How does a binder hold a surface that mixes oily side chains with charges and exposed backbone? It has to cover the nonpolar groups without stranding the polar ones away from water or a hydrogen-bond partner. The target here, a HipA N-terminal domain-containing protein from Bacteroides, poses this problem across its helices and loops, and the binder is a nanobody.

Target sequence: MRELKIFCNHIYAGLLTEHSKQEYTFCYDDGYFINPSLPAISLTLSKSHQSYTSQYLFPFFTNLLPEGANKKIFCRLCKINEEDYFSILSALEIKDMLRS

Starting nanobody: EVQLVESGGGLVQPGGSLTLSCAASGSTLEFNVMAWYRQAPGKKRELVAGIMYAGITNYMDSVKGRFTISRDNAKNSVYLQMNSLRAEDTAVYYCTALYLDRRGRDFYQYWGQGTLVTVSS

The predicted pose of the binder on its target:
């Protein structure tokens, strides 16, 4: 089990958890969830629900990752399996969603 | 201009030690990963060790327990402590650093000129 704290505009928003390679959850922090002034981290992980479950890492997070040659270079340097998206996300420290 | 400058290479006897240093100049970039490659004559370049910004390390199998990579993020520097050196460690050692520009989702990879390490009796 691995966890990554997720921030939005420098404010703690919730916890992304890999329970296994086939089970992921994202859960909004209680205070973040109930505060109407704080935005959802994405349209697909909206604040209509506090918790989300998926068999794969949520597409919102995988879409933040480098692809192609950039992914290969990074994974080679870090000795990370290119298909281990949670490890790539964690190693890049892409944990603060900078909403513009 | 980002420039990586290696130092600390030299001639050493088997069983000896060396510390390689690499400093990034010309920028205040926070590199996502810094690493050391090496290339011996007639051989392919190989990744020796890498270190992430947060300090998580990796090593090639043949150097585990003998080499230690570390970084000083305030100095934008990476180090390779090489102990129990063997003849097969003889190579030119290259520093490299990888920076992710999150706006463009592009990595920029920088390379040093290399420093020669010779292990011979």
């Amino acid at each position: 089990m691995r966890e990554l704290k997720i921030f939005c505009n420098h404010i703690y928003a919730g916890l992304l958890t890999e329970h296994s390679k086939q089970e992921y959850t994202f859960c909004y922090d209680d205070g973040y969830f109930i505060n109407p002034s704080l935005p959802a981290i994405s349209l697909t992980l909206s604040k209509s629900h506090q918790s989300y479950t998926s068999q794969y890492l949520f597409p919102f997070f995988t879409n933040l990752l480098p692809e192609g040659a950039n992914k290969k270079i990074f994974c080679r340097l870090c000795k990370i399996n290119e298909e281990d998206y949670f490890s790539i996300l964690s190693a890049l420290e892409i944990k603060d969603m900078l909403r513009s | 201009e980002v420039q990586l400058v290696e130092s600390g290479g030299g001639l050493v006897q088997p069983g000896g030690s060396l510390t390689l240093s690499c400093a990034a100049s010309g920028s205040t970039l926070e590199f996502n990963v810094m690493a050391w490659y090496r290339q011996a004559p007639g051989k392919k370049r190989e990744l020796v060790a890498g270190i992430m910004y947060a300090g998580i390390t990796n090593y090639m199998d043949s150097v585990k327990g003998r080499f230690t990579i570390s970084r000083d993020n305030a100095k934008n520097s990476v180090y390779l402590q090489m102990n129990s050196l063997r003849a097969e460690d003889t190579a030119v050692y290259y520093c490299t650093a990888l920076y992710l520009d999150r706006r463009g989702r592009d990595f920029y990879q920088y390379w040093g000129q290399g420093t020669l390490v010779t292990v011979s009796s």

Every structure and every verdict on binding below comes from computation, and nothing has been measured. Nanobody residues are numbered sequentially along the chain. Each trial makes one substitution in the current lead, the best design so far.

## Trial 1: N58→D

Binder N58, in CDR2, hydrogen-bonds to the backbone of target L77 and rests against target K79. The N58→D variant's predicted grip on the target is looser than before. No reliable bound structure emerges. Aspartate has nearly the same shape as asparagine but cannot donate a hydrogen bond, which may explain the loss.

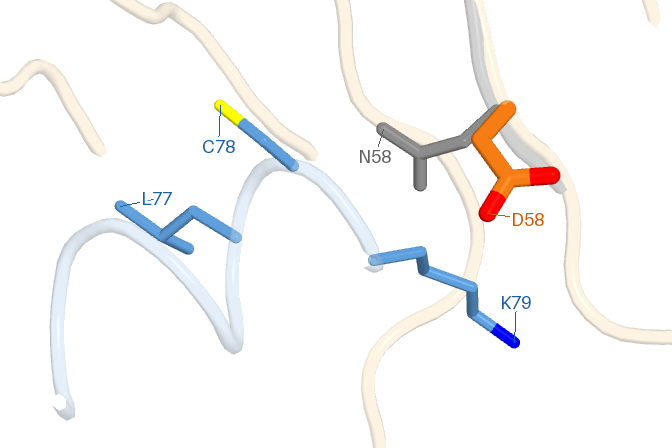
N58→D laid onto the earlier design's pose, with the old side chain gray, the new one orange and target L77, C78 and K79 blue. Only one of the repeated predictions is pictured each time, with dashes for its possible hydrogen bonds; the text counts only contacts that most of the models share.

## Trial 2: R105→L

Binder R105, in CDR3, only grazes target N63 and N70. For the R105→L variant, the computed strength of binding persists. Leucine finds no lasting partner, while binder F107 trades target P66 and F74 for I73. The arginine seems to contribute little in this design, but a tie leaves the current lead unchanged.

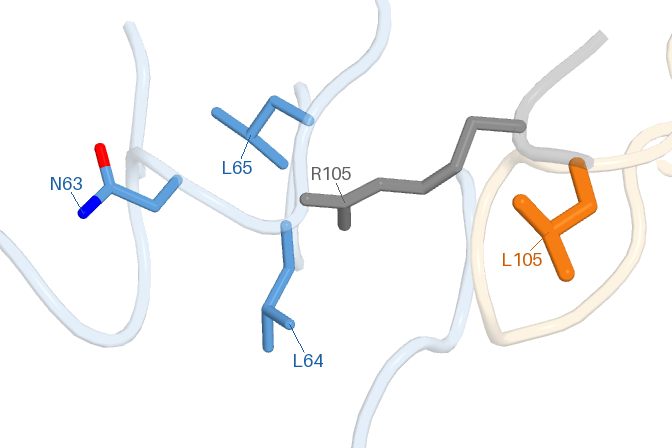
R105→L beside target N63, L64 and L65.

## Trial 3: N58→L

Leucine replaces the binder amide that bonds to the backbone of target L77. The N58→L variant is predicted to be less able to bind the target. Its placement is uncertain, but nonpolar bulk apparently cannot stand in for the hydrogen bond.

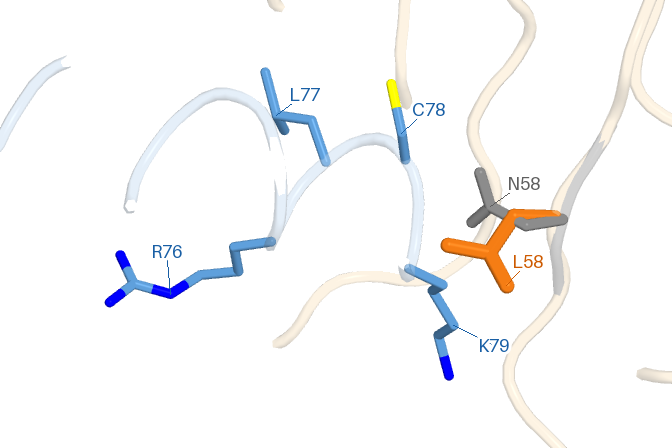
N58→L laid onto the earlier design's pose, near target R76, L77, C78 and K79.

## Trial 4: L98→G

Binder L98, in CDR3, lies against the nonpolar helical patch of target I73, F74 and L77. The predicted affinity conferred by L98→G trails that of the current lead. The model settles on no clear complex. Glycine removes the side chain and frees the backbone, so it may both uncover the patch and loosen CDR3.

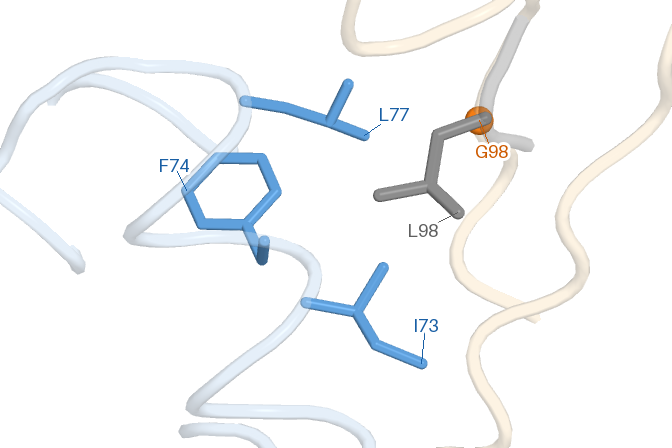
L98→G facing target I73, F74 and L77.

## Trial 5: L98→Y

The same binder leucine, touching target I73, F74 and L77, now becomes tyrosine. In this model, L98→Y appears to leave the binder worse at binding the target. There is no dependable structure to inspect, though a large ring with a polar tip plausibly fits this space poorly.

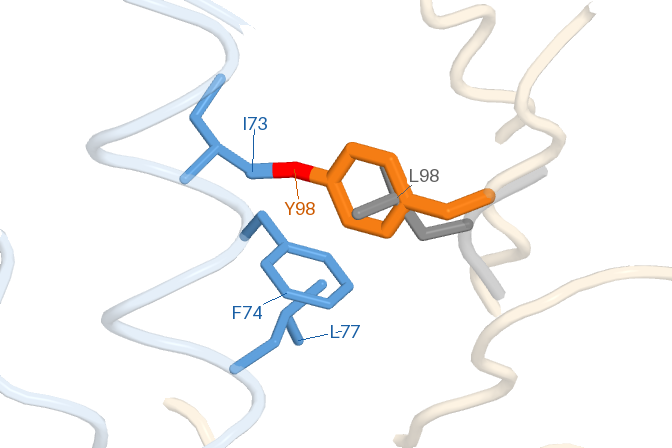
L98→Y facing target I73, F74 and L77.

## Trial 6: G50→Y

Binder G50, in CDR2, makes only glancing contact with target L77. By prediction, the G50→Y variant probably binds the target worse. It cannot be placed with confidence. A glycine this close to the target may mark a spot with no room for a ring.

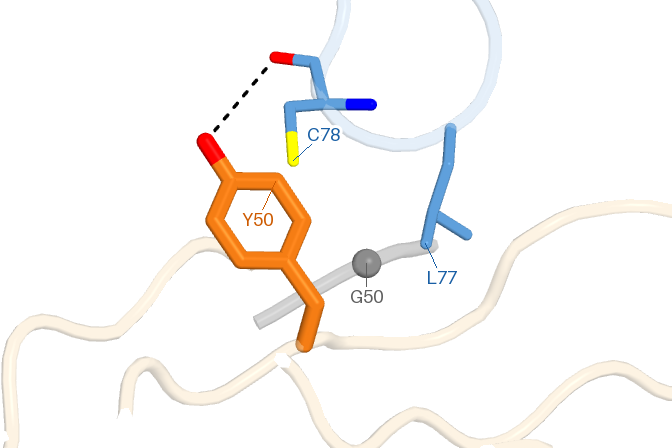
G50→Y near target L77 and C78.

## Trial 7: R102→N

Binder R102, in CDR3, hydrogen-bonds to the backbone of target D96. The R102→N variant's modelled grip is no tighter or looser than before. Asparagine leans on target R99 instead. Target I73 passes from binder L98 to binder F107, which leaves target P66 and F74. The arginine's bond therefore looks replaceable, and the current lead stays.

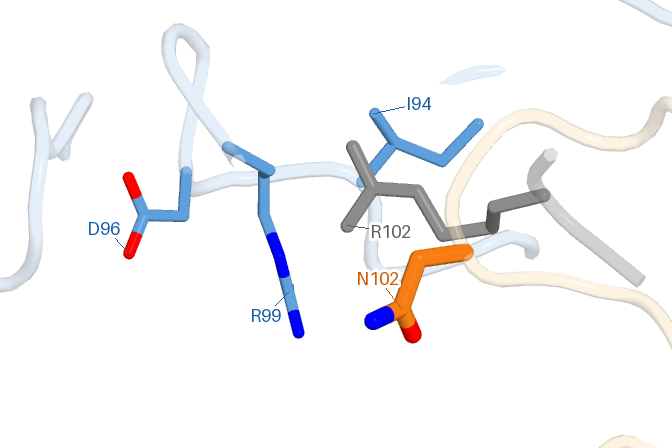
R102→N near target I94, D96 and R99.

## Trial 8: N58→E

Glutamate takes the place of binder N58, beside target L77 and K79. For the N58→E variant, the predicted strength of binding shrinks. No trustworthy pose results. Like aspartate, glutamate lacks a donor for the backbone bond, and any attraction to the nearby lysine seems not to compensate.

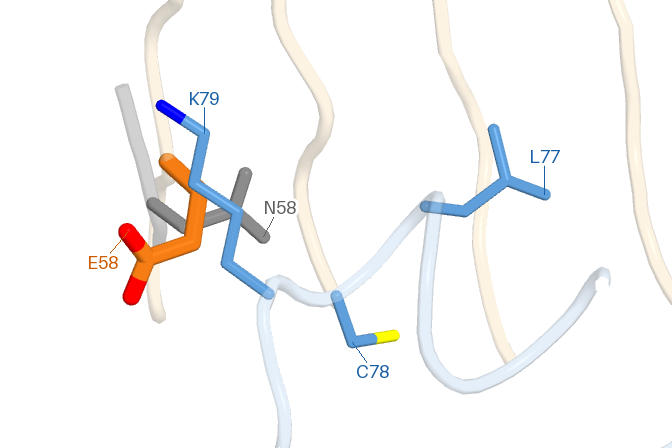
N58→E near target L77, C78 and K79.

## Trial 9: N58→T

Threonine puts a neutral hydroxyl in place of the binder amide that meets the backbone of target L77. The N58→T substitution is expected to leave this binder less able to bind the target. The bound arrangement is unresolved. Threonine can donate a hydrogen bond but is shorter and branches nearer the backbone, so reach and geometry probably matter too.

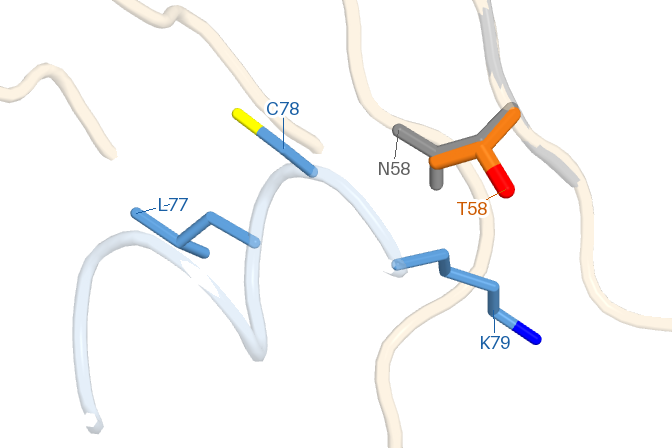
N58→T laid onto the earlier design's pose, near target L77, C78 and K79.

## Trial 10: R102→Y

Tyrosine replaces the binder arginine that bonds to the backbone of target D96. The computed affinity conferred by R102→Y exceeds that of the current lead, and the substitution is carried forward. The ring settles against target I94, while the D96 bond disappears and binder F107 parts from target F74. Covering a nonpolar loop residue likely gives tyrosine its advantage over both arginine and asparagine.

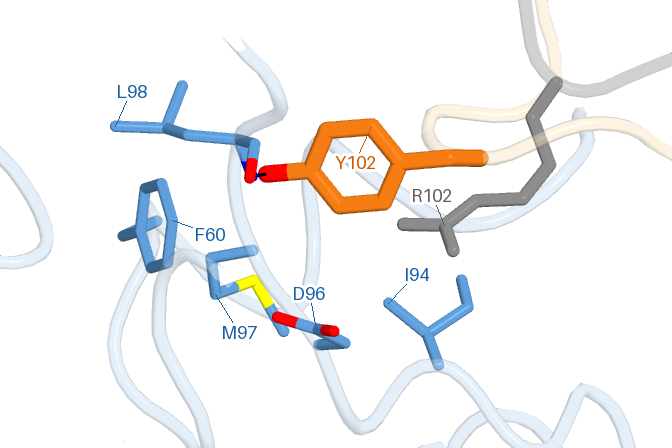
R102→Y among target F60, I94, D96, M97 and L98.

## Trial 11: L100→Y

In the current lead, CDR3 residue L100 touches target F74 and L92. In this model, L100→Y appears to leave the binder better at binding the target, so it joins Y102 in the current lead.

Tyrosine keeps target L92, exchanges F74 for P66 and hydrogen-bonds to the backbone of target L64. Binder Y102 now also touches target L64 and bonds to the backbone of target D96, and binder R105 bonds to the backbone of target L65. Binder Y53 loses contact with target E93. The likely benefit is that the ring preserves nonpolar packing while its hydroxyl anchors CDR3, helping its neighbors engage.

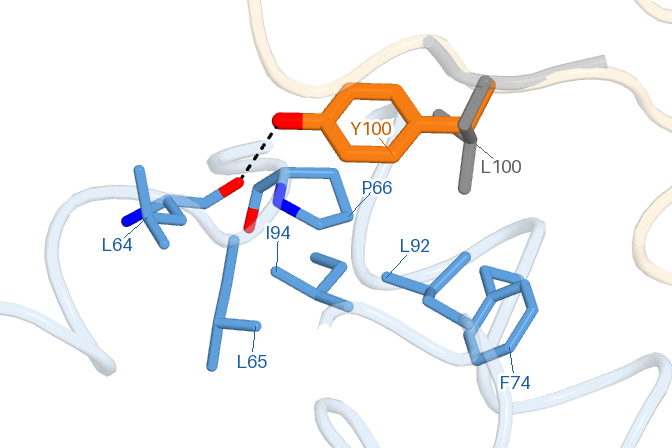
L100→Y among target L64, L65, P66, F74, L92 and I94.

## Trial 12: L98→H

Binder L98 now rests on target F74 and L77. The L98→H variant is predicted to bind the target far worse. Histidine retains only L77. Binder F107 reaches target F74, and binder K64 comes close to the like-charged target K79. A polar ring probably suits this oily patch badly, and repulsion between the lysines may add to the cost.

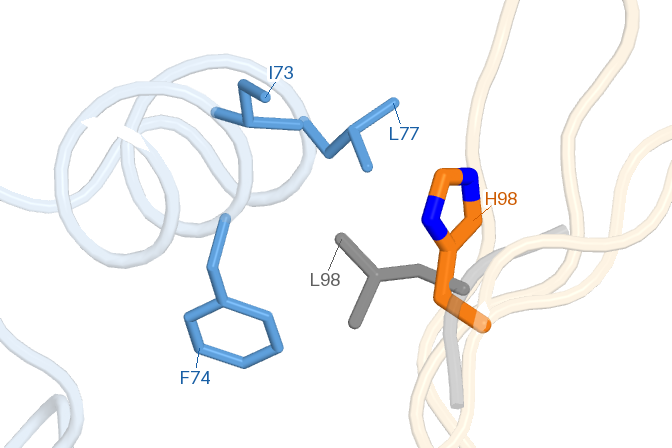
L98→H facing target I73, F74 and L77.

## Trial 13: R103→K

Binder R103, in CDR3, lies along the target's own L98. The R103→K variant's computed grip is no tighter or looser than before. Lysine makes the same contact, which suggests that the hydrocarbon stem common to both does the work. The current lead keeps arginine.

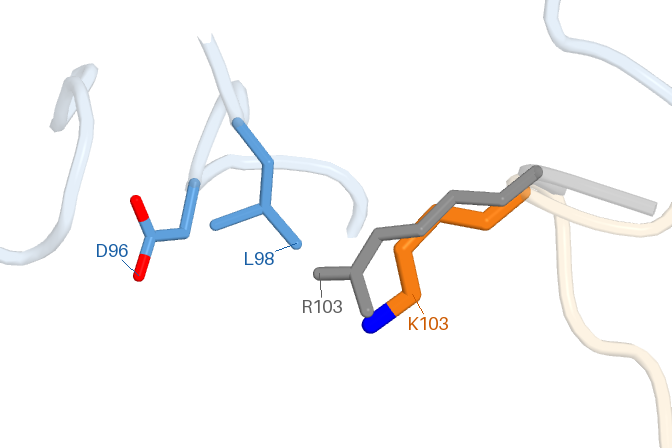
R103→K near target D96 and L98.

## Trial 14: F107→L

Binder F107, in CDR3, sits against target N70 and I73. For the F107→L variant, the modelled strength of binding persists. Leucine keeps those partners, and contacts appear between binder M52 and target I80, binder L98 and target I73, and binder R105 and target E67. An aromatic ring seems unnecessary here, and the added contacts bring no evident gain. F107 stays.

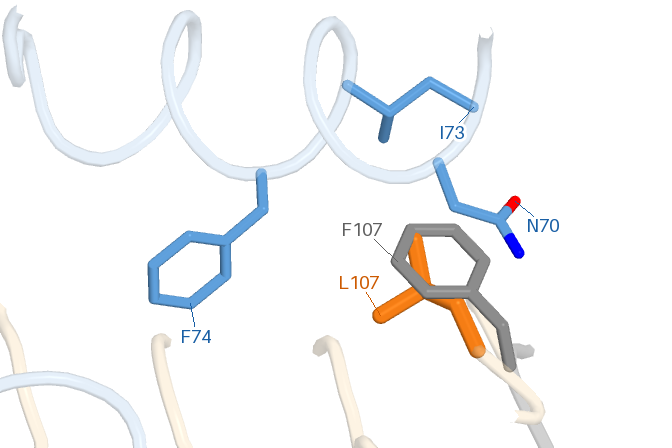
F107→L beside target N70, I73 and F74.

## Trial 15: L98→V

Valine shortens the binder side chain that touches target F74 and L77. The L98→V variant is predicted to be better able to bind the target, and it becomes the current lead. Valine only brushes target I73, F74 and L77, so its own contacts do not explain the gain. However, binder M52 picks up target I80, and binder F107 picks up target F74. Perhaps a compact nonpolar group lets other residues settle while avoiding the gap left by glycine and the bulk and polarity of tyrosine or histidine.

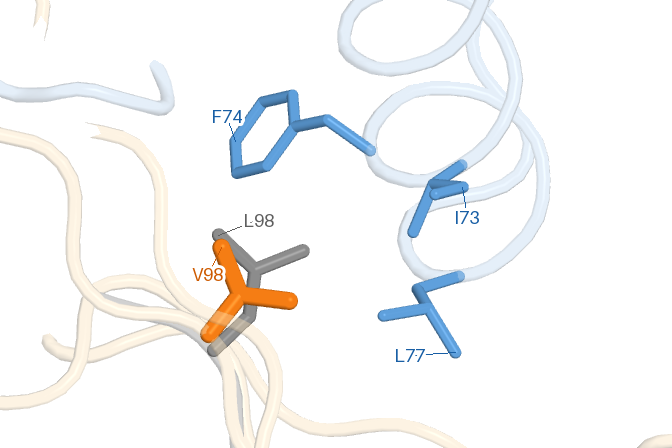
L98→V facing target I73, F74 and L77.

## Trial 16: M52→E

Binder M52, in CDR2, nestles among target C78, I80 and A91. The predicted affinity conferred by M52→E trails that of the current lead by a wide margin. No convincing complex is found. Burying a carboxylate among these nonpolar residues would likely strip away its water without supplying a countercharge.

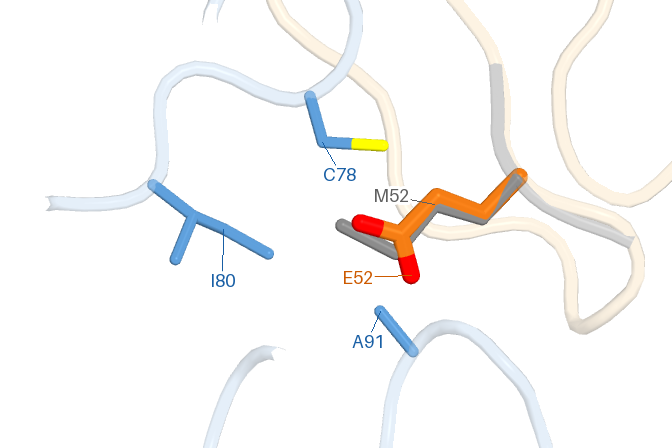
M52→E laid onto the earlier design's pose, near target C78, I80 and A91.

## What the target wants

The best design of the series carries L98→V, L100→Y and R102→Y, and its predicted binding is far better than that of the starting nanobody.

Its sequence: EVQLVESGGGLVQPGGSLTLSCAASGSTLEFNVMAWYRQAPGKKRELVAGIMYAGITNYMDSVKGRFTISRDNAKNSVYLQMNSLRAEDTAVYYCTAVYYDYRGRDFYQYWGQGTLVTVSS

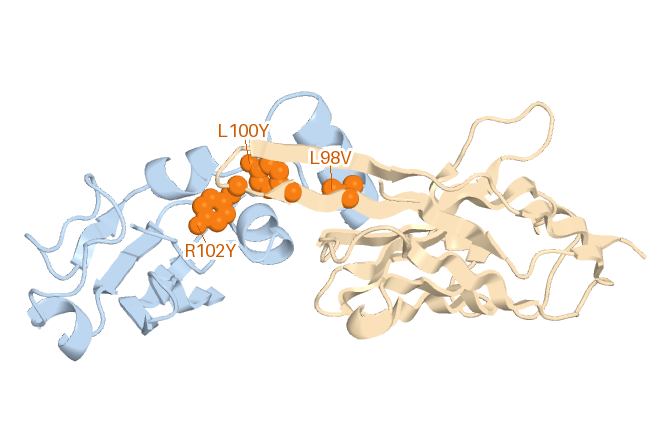
The whole final complex, with the target pale blue, the binder pale orange and the side chains from L98→V, L100→Y and R102→Y as orange spheres.

Over the target's helical patch, the predictions favor well-fitted nonpolar side chains. Binder V33 and framework Y37 and L47 gather around target L77, while binder M52 covers target C78, I80 and A91. Binder position 98 does best with valine among the residues tried, and position 107 accepts phenylalanine or leucine. Beside this patch, asparagine at binder position 58 bonds to the target backbone and outranks every replacement tried.

Along the target's loops, the predictions favor tyrosines at binder positions 100 and 102, which combine packing with hydrogen bonds to the target backbone. Binder position 103 accepts arginine or lysine. Binder R105 ends up bonding to the backbone of target N63 and L65 and forming a salt bridge with target E67, so its earlier tolerance of leucine may no longer hold.

On the binder, the predictions argue against acidic side chains at 52 and 58, a large ring at 50, and glycine or a polar ring at 98.